User: The target is an HPt domain-containing protein from Fibrisoma, and the binder is an antibody Fv. Every structure and every binding outcome discussed here comes out of a model; none was measured at the bench. H: and L: mark the binder's heavy and light chains, each numbered sequentially, and residues without a prefix belong to the target.
Target sequence: MTPQNQDTQQLMTVTLQGLQGDVTTLAPQANDLIEQWNKVLGEGYDTRDDVADELYQLKRVLAEGRIAQIASSLHTLCKLTRRAADTADEDTAAQLRQLADTLDDASARIAQSR
Starting binder, the first incumbent: VH: QVQLVQSGAEVKKPGSSVKVSCKASGGTFSSRIISWVRQAPGQGLEWMGWIVSNIGNTNYAQKFQGRVIITADESSNTAYMELNSLKSEDTAVYYCAKNGYIKDTDSGDIYYIGLPIWGQGTMVTVSS VL: DIVLTQTPLSLPVSLGDQASISCRSSQSLTYSDGITFLHWYLQKPGQSPKLLIYKGSYRASGVPDRFSGSGSGTDFTLKISRVEAEDLGVYFCSQDYNDEYITFGAGTKLELK

The two are predicted to dock like this:
Amino acid sequence: MTPQNQDTQQLMTVTLQGLQGDVTTLAPQANDLIEQWNKVLGEGYDTRDDVADELYQLKRVLAEGRIAQIASSLHTLCKLTRRAADTADEDTAAQLRQLADTLDDASARIAQSR
Amino acid sequence: QVQLVQSGAEVKKPGSSVKVSCKASGGTFSSRIISWVRQAPGQGLEWMGWIVSNIGNTNYAQKFQGRVIITADESSNTAYMELNSLKSEDTAVYYCAKNGYIKDTDSGDIYYIGLPIWGQGTMVTVSS
Amino acid sequence: DIVLTQTPLSLPVSLGDQASISCRSSQSLTYSDGITFLHWYLQKPGQSPKLLIYKGSYRASGVPDRFSGSGSGTDFTLKISRVEAEDLGVYFCSQDYNDEYITFGAGTKLELK
Repeated sequence: MTPQNQDTQQLMTVTLQGLQGDVTTLAPQANDLIEQWNKVLGEGYDTRDDVADELYQLKRVLAEGRIAQIASSLHTLCKLTRRAADTADEDTAAQLRQLADTLDDASARIAQSR
Repeated sequence: QVQLVQSGAEVKKPGSSVKVSCKASGGTFSSRIISWVRQAPGQGLEWMGWIVSNIGNTNYAQKFQGRVIITADESSNTAYMELNSLKSEDTAVYYCAKNGYIKDTDSGDIYYIGLPIWGQGTMVTVSS
Repeated sequence: DIVLTQTPLSLPVSLGDQASISCRSSQSLTYSDGITFLHWYLQKPGQSPKLLIYKGSYRASGVPDRFSGSGSGTDFTLKISRVEAEDLGVYFCSQDYNDEYITFGAGTKLELK
């Protein structure tokens, strides 16, 4: 497994664990999550600047407890992750699409929890 | 830089419905949240609800629950507010407004800053 | 619902006066991380509202430094150090705490004596 594929699996694991409960509890971990996301989607993709901007918005809305905006940011990250997958090799693309599915499920759950 | 342009004034009869549009254009950052706020003549501002345009999620003020429908068409950057079962007390100017945010160039952080961007308003008159 | 109470509702002034407008919230608008979810708007006659102050004390782009906001928790104040003719209109405080609902104060009309 390539280093990028290991980073993607680790991010997916942390994201799933963090999103199973109250999403506002992720705020203390936001900087670490942003750093892991940047390892996966920050380099080698033309969506990198859009991803970076969305991650900093997610950090702020997590800190402010803005549930609907958290769901919106996760949905946008889902779309950006799928676009990155369209340009990746087959193995990386499959993992990126799994991450995108995880984000979409989390976004829907969080939007409904209000 | 972002501009919100609303549909024109309307005159309606009691019991009918109105649908006001709000089209966004310009800008490099914009919130996906669009609020609707109304103001009856000589009165204060009254928030009606908002929509998160990219996921379709809405939240309505209790006063308007069941009468207001807020929708968005992300492909045309347009939001809509429909108010049903109109009464004379619904005579008001209806505004759309978007949350804004700024990017701190030093930290990269993005900050929400209330409602910096408002449409020009749409007068809706309800009279028999 | 979070109720915002503004005082005074009408504030007659002469040009050059100092002005002070109060907004009191029925519950704290300061989140556990210190962020304050209170904003101030000015609506001039015949115009849409315009953001003046966000998050209690930060001036929006293009807002002159004669406007200042202060306060935390439940008590907030907007001050104008020297009122100019362009400052006349109705001032509203607003809250968007935890993005549940937005509410507005009733407004304070700043007008010439």
The first variant carries two substitutions, H:N57E in CDR-H2 and L:N98Q in CDR-L3. What do the old residues do, and how does the change fare?

Model: Both asparagines sit at the edge of the interface. H:N57 only grazes A111, and L:N98 has slight contact with E64 and G65. The pair brings a predicted gain and becomes the new incumbent. H:E57 now rests against A111 and forms a salt bridge with R114, while L:Q98 settles against G65. A likely reason is charge: an acid placed near a target arginine that has no acidic partner in the incumbent. The longer L:Q98 may help too, since the two were not separated.

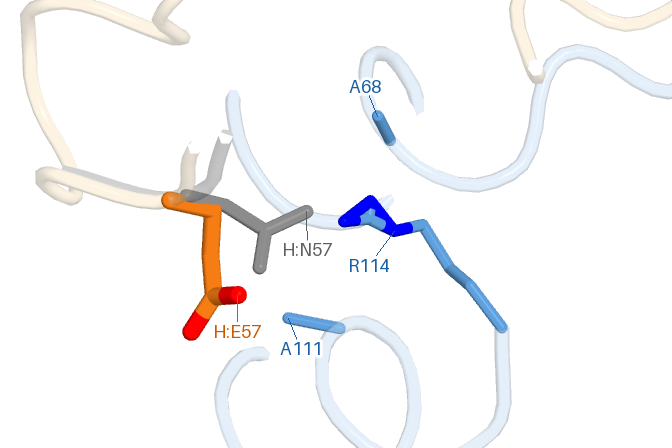
H:N57E beside target residues A68, A111 and R114, with the old side chain in gray, the new one in orange and the target in blue. Only one of the repeated predictions is pictured each time, with dashes for its possible hydrogen bonds; the discussion ignores those that don't recur across predictions.

User: Next come H:I55T in CDR-H2 and L:D33N in CDR-L1. What is at stake there?

Model: H:I55 lies against A71, S72 and H75, a mostly small, partly greasy patch. L:D33 has only faint contact with A63 and E64. Predicted affinity falls, so the incumbent stays. H:T55 keeps H75 but loses A71 and S72, while L:N33 gains an H-bond to the backbone of A63. That new bond evidently doesn't compensate. The smaller, more polar threonine probably fills the patch less well, though the variant doesn't isolate it.

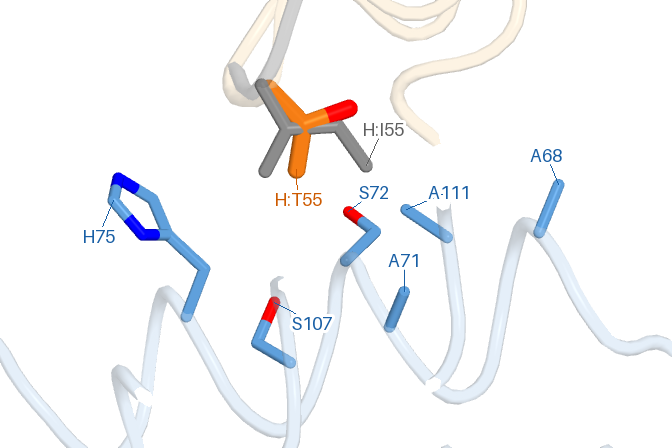
H:I55T near target residues A71, S72 and H75, with A68, S107 and A111 also drawn.

User: What if H:I55 becomes alanine instead, together with H:Y112Q in CDR-H3?

Model: H:I55 has the same role as before. H:Y112 lies over Q57, R60 and V61 and makes an H-bond to Q57. The result is a large predicted loss, and the incumbent is kept. H:A55 merely brushes S72 and H75, and H:Q112 exchanges its broad contact for a single H-bond to Q69. Two sizeable side chains shrink or turn polar at once, so lost contact area is the likely cause, with no way to divide the blame.

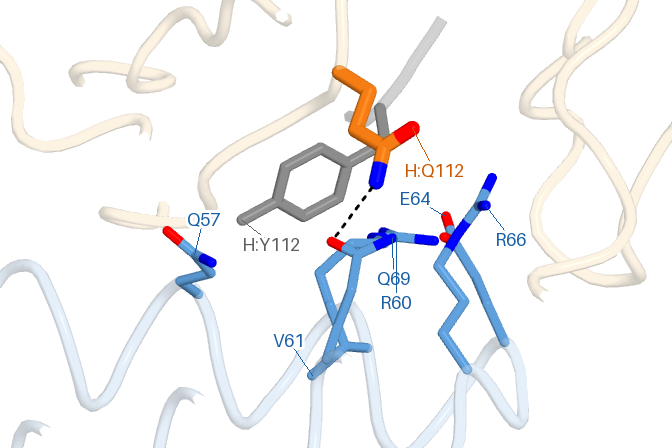
H:Y112Q with target residues Q57, R60, V61, E64, R66 and Q69.

User: Now two aromatic substitutions in CDR-H3, H:Y101F and H:I110F. What do the originals touch?

Model: H:Y101 makes no lasting contact with the target. H:I110 sits against Y56 and Q57, and its backbone H-bonds to R60. This variant is predicted to bind better than the incumbent and replaces it. H:F101 now reaches R60 and V61, and H:F110 covers D53 as well as Y56 and Q57, with the backbone H-bond intact. The larger aromatic at 110 plausibly adds contact with Y56 and its neighbours, but either phenylalanine could be responsible.

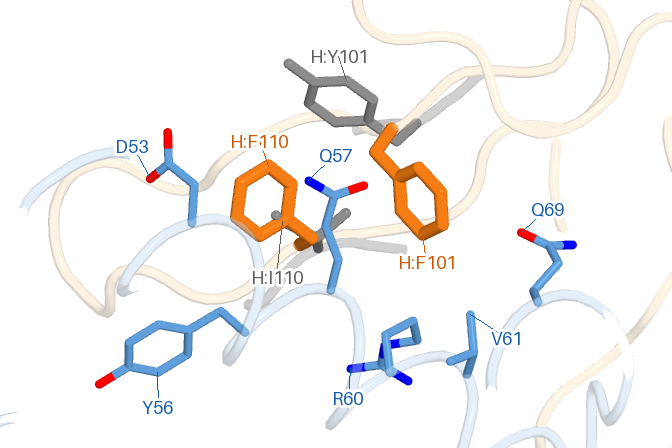
H:Y101F and H:I110F among target residues D53, Y56, Q57, R60, V61 and Q69.

User: Staying in CDR-H3, how about H:K103R with H:Y112I?

Model: H:K103 forms a salt bridge with D53, and H:Y112 now leans on R66. Predicted affinity is essentially unchanged, so neither substitution is carried forward. H:R103 keeps the salt bridge, as expected when one basic residue replaces another. H:I112 touches R60, E64 and R66, which suggests that a greasy, branched side chain can stand in for the tyrosine here.

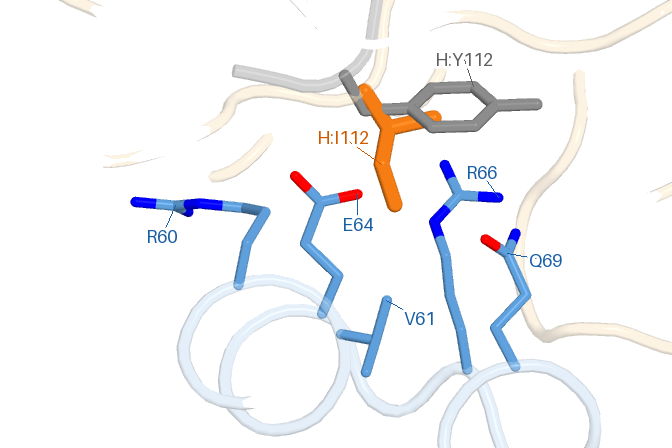
H:Y112I facing target residues R60, V61, E64, R66 and Q69.

User: A triple variant follows: H:R32K in CDR-H1, H:W50H in CDR-H2 and L:K55R in CDR-L2. What do those three hold?

Model: H:R32 pairs with E54 in a salt bridge and H-bonds to S72. H:W50 spreads over A68 and R114. L:K55 forms a salt bridge with E64, although it also sits near the like-charged R66. The model predicts a steep loss, and the incumbent survives. H:K32 is left only skimming S72, while H:H50 and L:R55 hold nothing on the target; the H:E57 to R114 salt bridge disappears as well. Keeping the positive charge at 32 and 55 does not preserve the contacts. Losing three anchors together probably explains the fall, but not which one matters most.

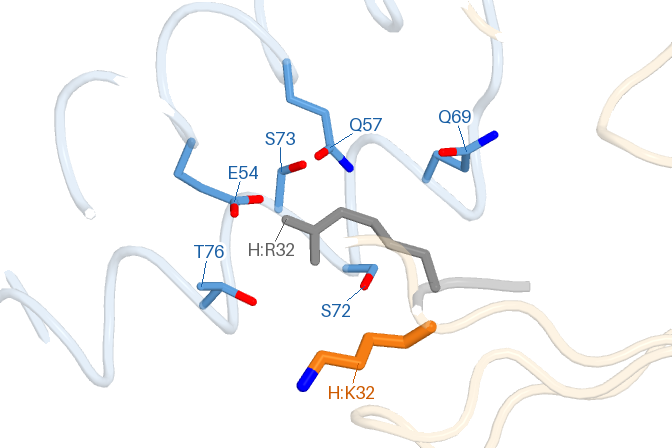
H:R32K near target residues E54, Q57, Q69, S72, S73 and T76.

User: Back to CDR-H3 with H:F110Y, H:Y111H and H:Y112I. What is there to start with?

Model: H:F110 covers D53, Y56 and Q57, with its backbone H-bonded to R60. H:Y111 has slight contact with R60, and H:Y112 rests on R66. Here the model predicts a gain, and all three substitutions enter the incumbent. H:Y110 keeps everything H:F110 had and adds an H-bond to D53. H:H111 touches nothing steadily, and H:I112 lies against R60 and R66. The tyrosine's hydroxyl, which adds a polar contact without giving up the ring, is a reasonable explanation. H:Y112I was neutral alongside H:K103R, which fits, but H:Y111H remains untested alone.

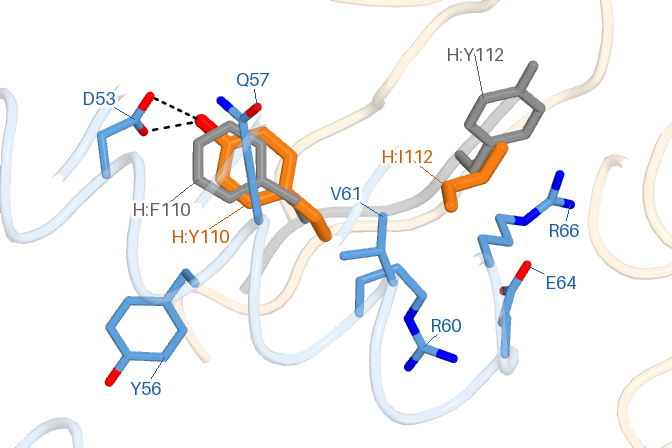
H:F110Y and H:Y112I with target residues D53, Y56, Q57, R60, V61, E64 and R66.

User: Two quieter positions now: H:T58S in CDR-H2 and H:G108P in CDR-H3?

Model: H:T58 contributes a backbone H-bond to R114, and H:G108 just reaches Y56. The prediction barely moves, so the incumbent remains. H:S58 makes the same backbone H-bond, which fits a contact that doesn't depend directly on the side chain. H:P108 gains fuller contact with Y56, yet no benefit shows.

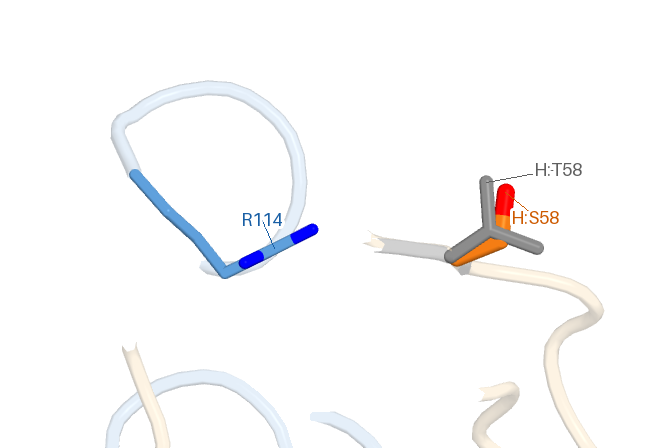
H:T58S beside target residue R114.

User: What happens with H:N54H in CDR-H2 plus H:F101S in CDR-H3?

Model: H:N54 is a busy residue: it H-bonds to the side chains of S72 and T76 and to the backbone of S72, and it also rests against S72. H:F101 sits against Q57 and V61. Predicted affinity drops sharply, and the variant is set aside. H:H54 keeps none of those H-bonds and leans on H75 instead, while H:S101 trades its greasy contact for an H-bond to Q57. The lost H-bonds at 54 are a likely cause, but the lost aromatic at 101 may share it.

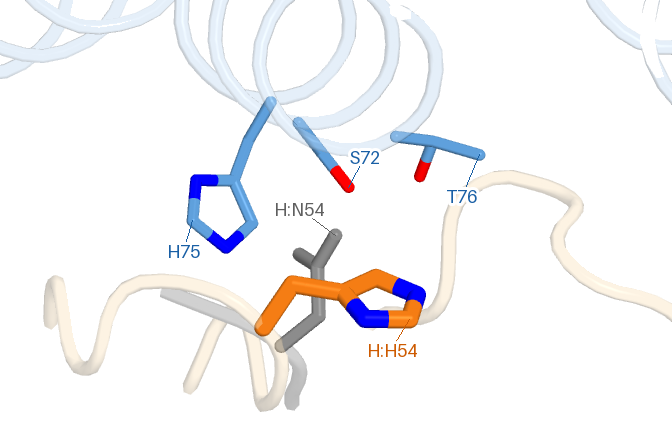
H:N54H near target residues S72, H75 and T76.

User: Then two acidic side chains in CDR-H3, H:N99E and H:D109E?

Model: H:N99 H-bonds to Q69, and H:D109 forms a salt bridge with K59. The outcome is a predicted tie, so the incumbent is retained. H:E99 keeps the Q69 bond and adds a salt bridge with R66; H:E109 keeps K59 and also touches Y56. The contacts look richer on paper, and they don't explain why no gain follows. At 109, either acid appears able to serve the lysine.

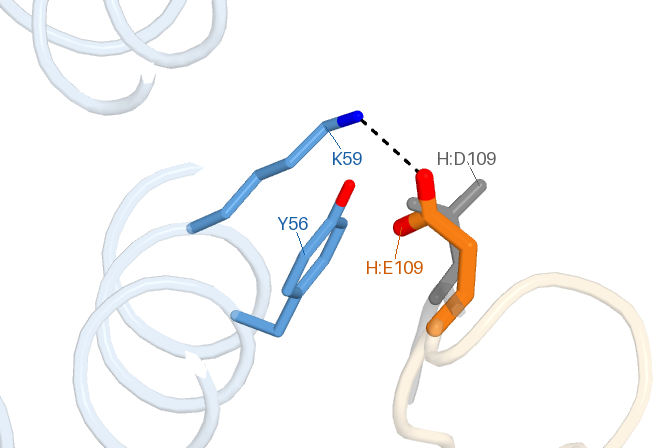
H:D109E with target residues Y56 and K59.

User: H:G108P returns, now with L:I35W in CDR-L1 and L:D96Q in CDR-L3. What do the light-chain residues do beforehand?

Model: L:I35 nestles against E64, and L:D96 forms a salt bridge with R66. This one suffers a large predicted loss and leaves the incumbent in place. L:W35 has only a glancing touch on R60, and L:Q96 retains a backbone H-bond to R66 but no salt bridge. H:P108 touches Y56 as it did in the earlier neutral variant, so suspicion falls on the light chain. Removing the negative charge facing R66 is one plausible cause, and the bulky tryptophan losing E64 is another.

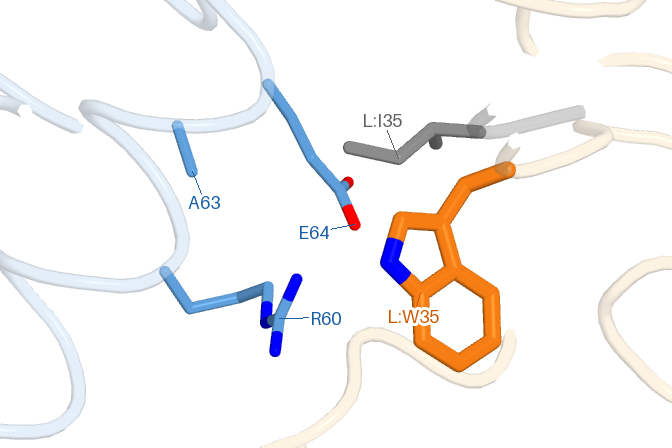
L:I35W around target residues R60, A63 and E64.

User: What about H:R32V in CDR-H1 with L:D96R in CDR-L3?

Model: H:R32 holds E54 by a salt bridge and H-bonds to Q57 and S72, while L:D96 pairs with R66. Predicted affinity again falls a long way, and the incumbent stands. H:V32 makes no lasting contact. L:R96 has a backbone H-bond to R66 but puts a second positive charge close to it. Both halves remove a charge match, one by neutralizing it and the other by reversing it, which likely underlies the loss.

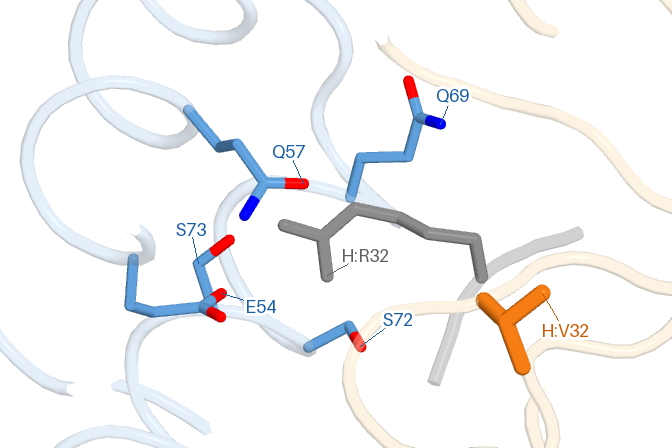
H:R32V facing target residues E54, Q57, Q69, S72 and S73.

User: A milder pair: H:V52I in CDR-H2 and L:Y31F in CDR-L1?

Model: H:V52 lightly meets A68 and S72, and L:Y31 rests on E64 and G65. The model sees no real difference, so neither substitution is adopted. H:I52 reaches A68 and Q69 more fully, whereas L:F31 keeps E64 and lets go of G65. These are small changes in shape and polarity, and small effects, or effects that cancel, would both fit.

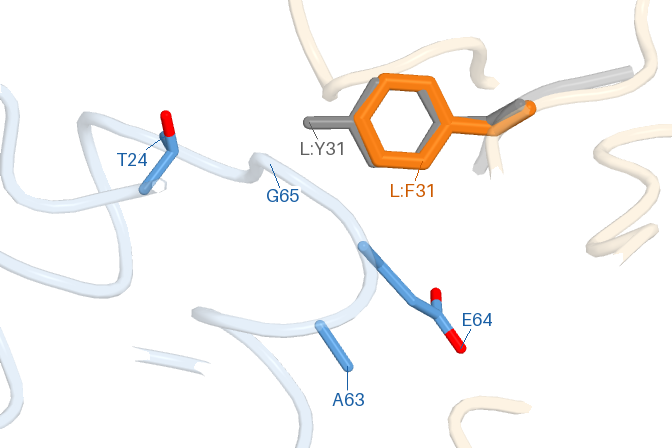
L:Y31F near target residues T24, A63, E64 and G65.

User: How does H:Y110F do when it comes with H:S107L, both in CDR-H3?

Model: H:Y110 H-bonds to D53, lies against D53, Y56 and Q57, and makes its backbone H-bond to R60. H:S107 has marginal contact with Y56. The pair is a predicted step down, and the incumbent keeps its tyrosine. H:F110 still covers Y56 and Q57 but loses D53 altogether, and H:L107 finds no partner. Losing the hydroxyl is a sensible explanation, in line with the earlier gain when it was added, though the exposed greasy leucine could also hurt.

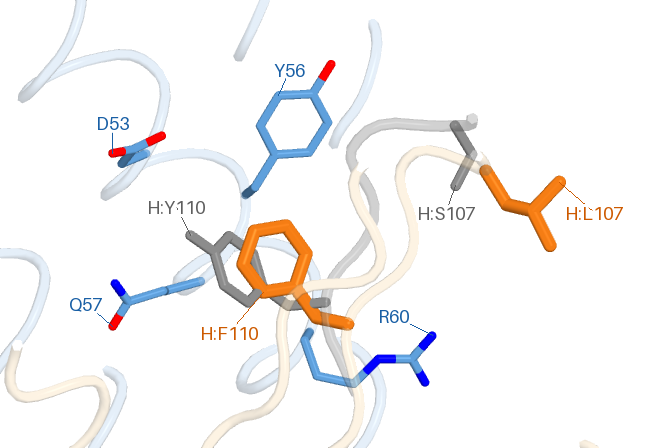
H:Y110F and H:S107L with target residues D53, Y56, Q57 and R60.

User: Try H:W50N in CDR-H2 and L:F37Y in CDR-L1. What do those aromatics cover?

Model: H:W50 covers A68 and R114, and L:F37 covers E64 and R66. Predicted affinity declines, so the variant is dropped. H:N50 is too short to keep any steady contact. L:Y37 gains an H-bond to E64 but no longer touches R66. The missing tryptophan surface is the likelier cause, since L:Y37 still engages the target, but the two are not tested apart.

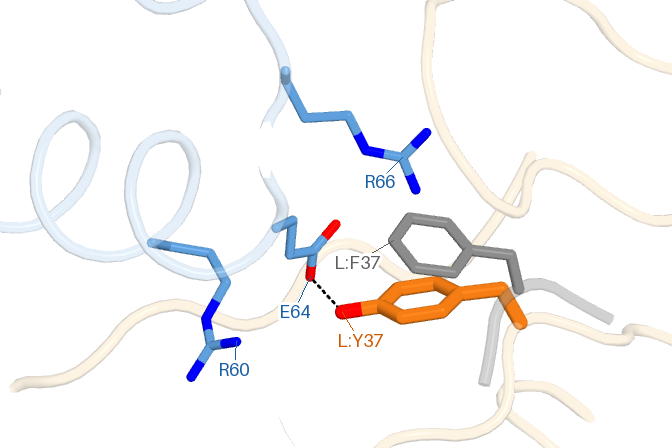
L:F37Y beside target residues R60, E64 and R66.

User: Another triple: H:R32Y, H:W50M and L:D96E. Do these gentler replacements work?

Model: The incumbent's contacts are the familiar ones: H:R32 with E54, Q57 and S72, H:W50 with A68 and R114, and L:D96 with R66. The answer is a predicted loss, with no change of incumbent. H:Y32 and H:M50 both end up without lasting contacts. L:E96 keeps its negative charge, yet only a backbone H-bond to R66 remains. An aromatic at 32 cannot replace the arginine's charge, which probably contributes.

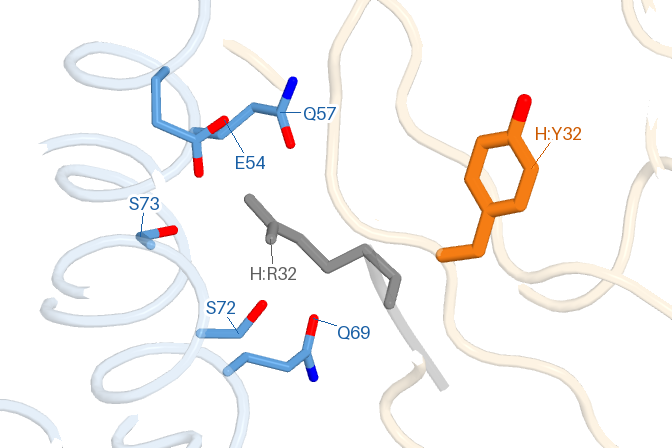
H:R32Y among target residues E54, Q57, Q69, S72 and S73.

User: And H:N54V with H:T58I, both in CDR-H2?

Model: H:N54 supplies the H-bonds to S72 and T76, and H:T58 the backbone H-bond to R114. The variant is predicted to bind less well, and the incumbent holds. H:V54 touches only H75, and H:I58 has no steady contact. Valine cannot form side-chain H-bonds, so the loss at 54 is a fair inference; the missing backbone contact at 58 may add to it.

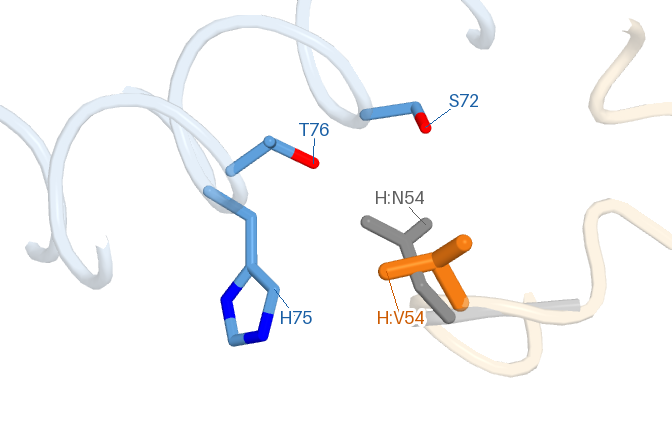
H:N54V near target residues S72, H75 and T76.

User: Which design stands as the overall best, and what does it carry?

Model: It is the incumbent set by the H:F110Y, H:Y111H and H:Y112I variant. Relative to the start it carries H:N57E, H:Y101F, H:I110Y, H:Y111H, H:Y112I and L:N98Q, and its predicted affinity is far higher.
Best design: VH: QVQLVQSGAEVKKPGSSVKVSCKASGGTFSSRIISWVRQAPGQGLEWMGWIVSNIGETNYAQKFQGRVIITADESSNTAYMELNSLKSEDTAVYYCAKNGFIKDTDSGDYHIIGLPIWGQGTMVTVSS VL: DIVLTQTPLSLPVSLGDQASISCRSSQSLTYSDGITFLHWYLQKPGQSPKLLIYKGSYRASGVPDRFSGSGSGTDFTLKISRVEAEDLGVYFCSQDYQDEYITFGAGTKLELK

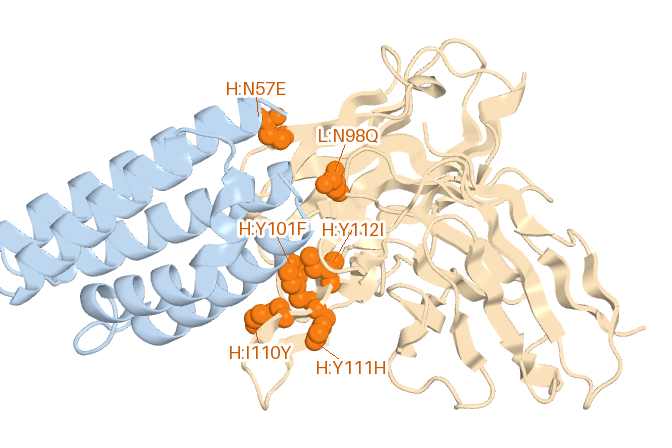
The whole complex, target in pale blue and binder in pale orange, with the side chains that differ from the start shown as orange spheres.

User: So what does this target want from a binder?

Model: The predictions favor matching its charges. Keep arginine at H:32 for E54, since lysine, valine and tyrosine all lose that salt bridge in losing variants. Keep aspartate at L:96 for R66; glutamine, arginine and even glutamate lose the side-chain pairing. An acid at H:57 suits R114, an acid at H:109 suits K59, and a basic residue at H:103 suits D53.

They also favor filling the flatter patches. H:50 wants tryptophan over A68 and R114, and H:55 wants isoleucine against A71, S72 and H75. H:110 wants an aromatic, best as tyrosine, which covers Y56 and also H-bonds to D53. H:112 accepts isoleucine. H:54 wants asparagine for its H-bonds to S72 and T76.

Avoid trimming or neutralizing these anchors, and avoid placing positive charge against R66. Don't assume that an added contact brings a gain: H:N99E, H:G108P and H:V52I all add some without one. Most of these substitutions were tried in company, so the advice for any single position remains an inference.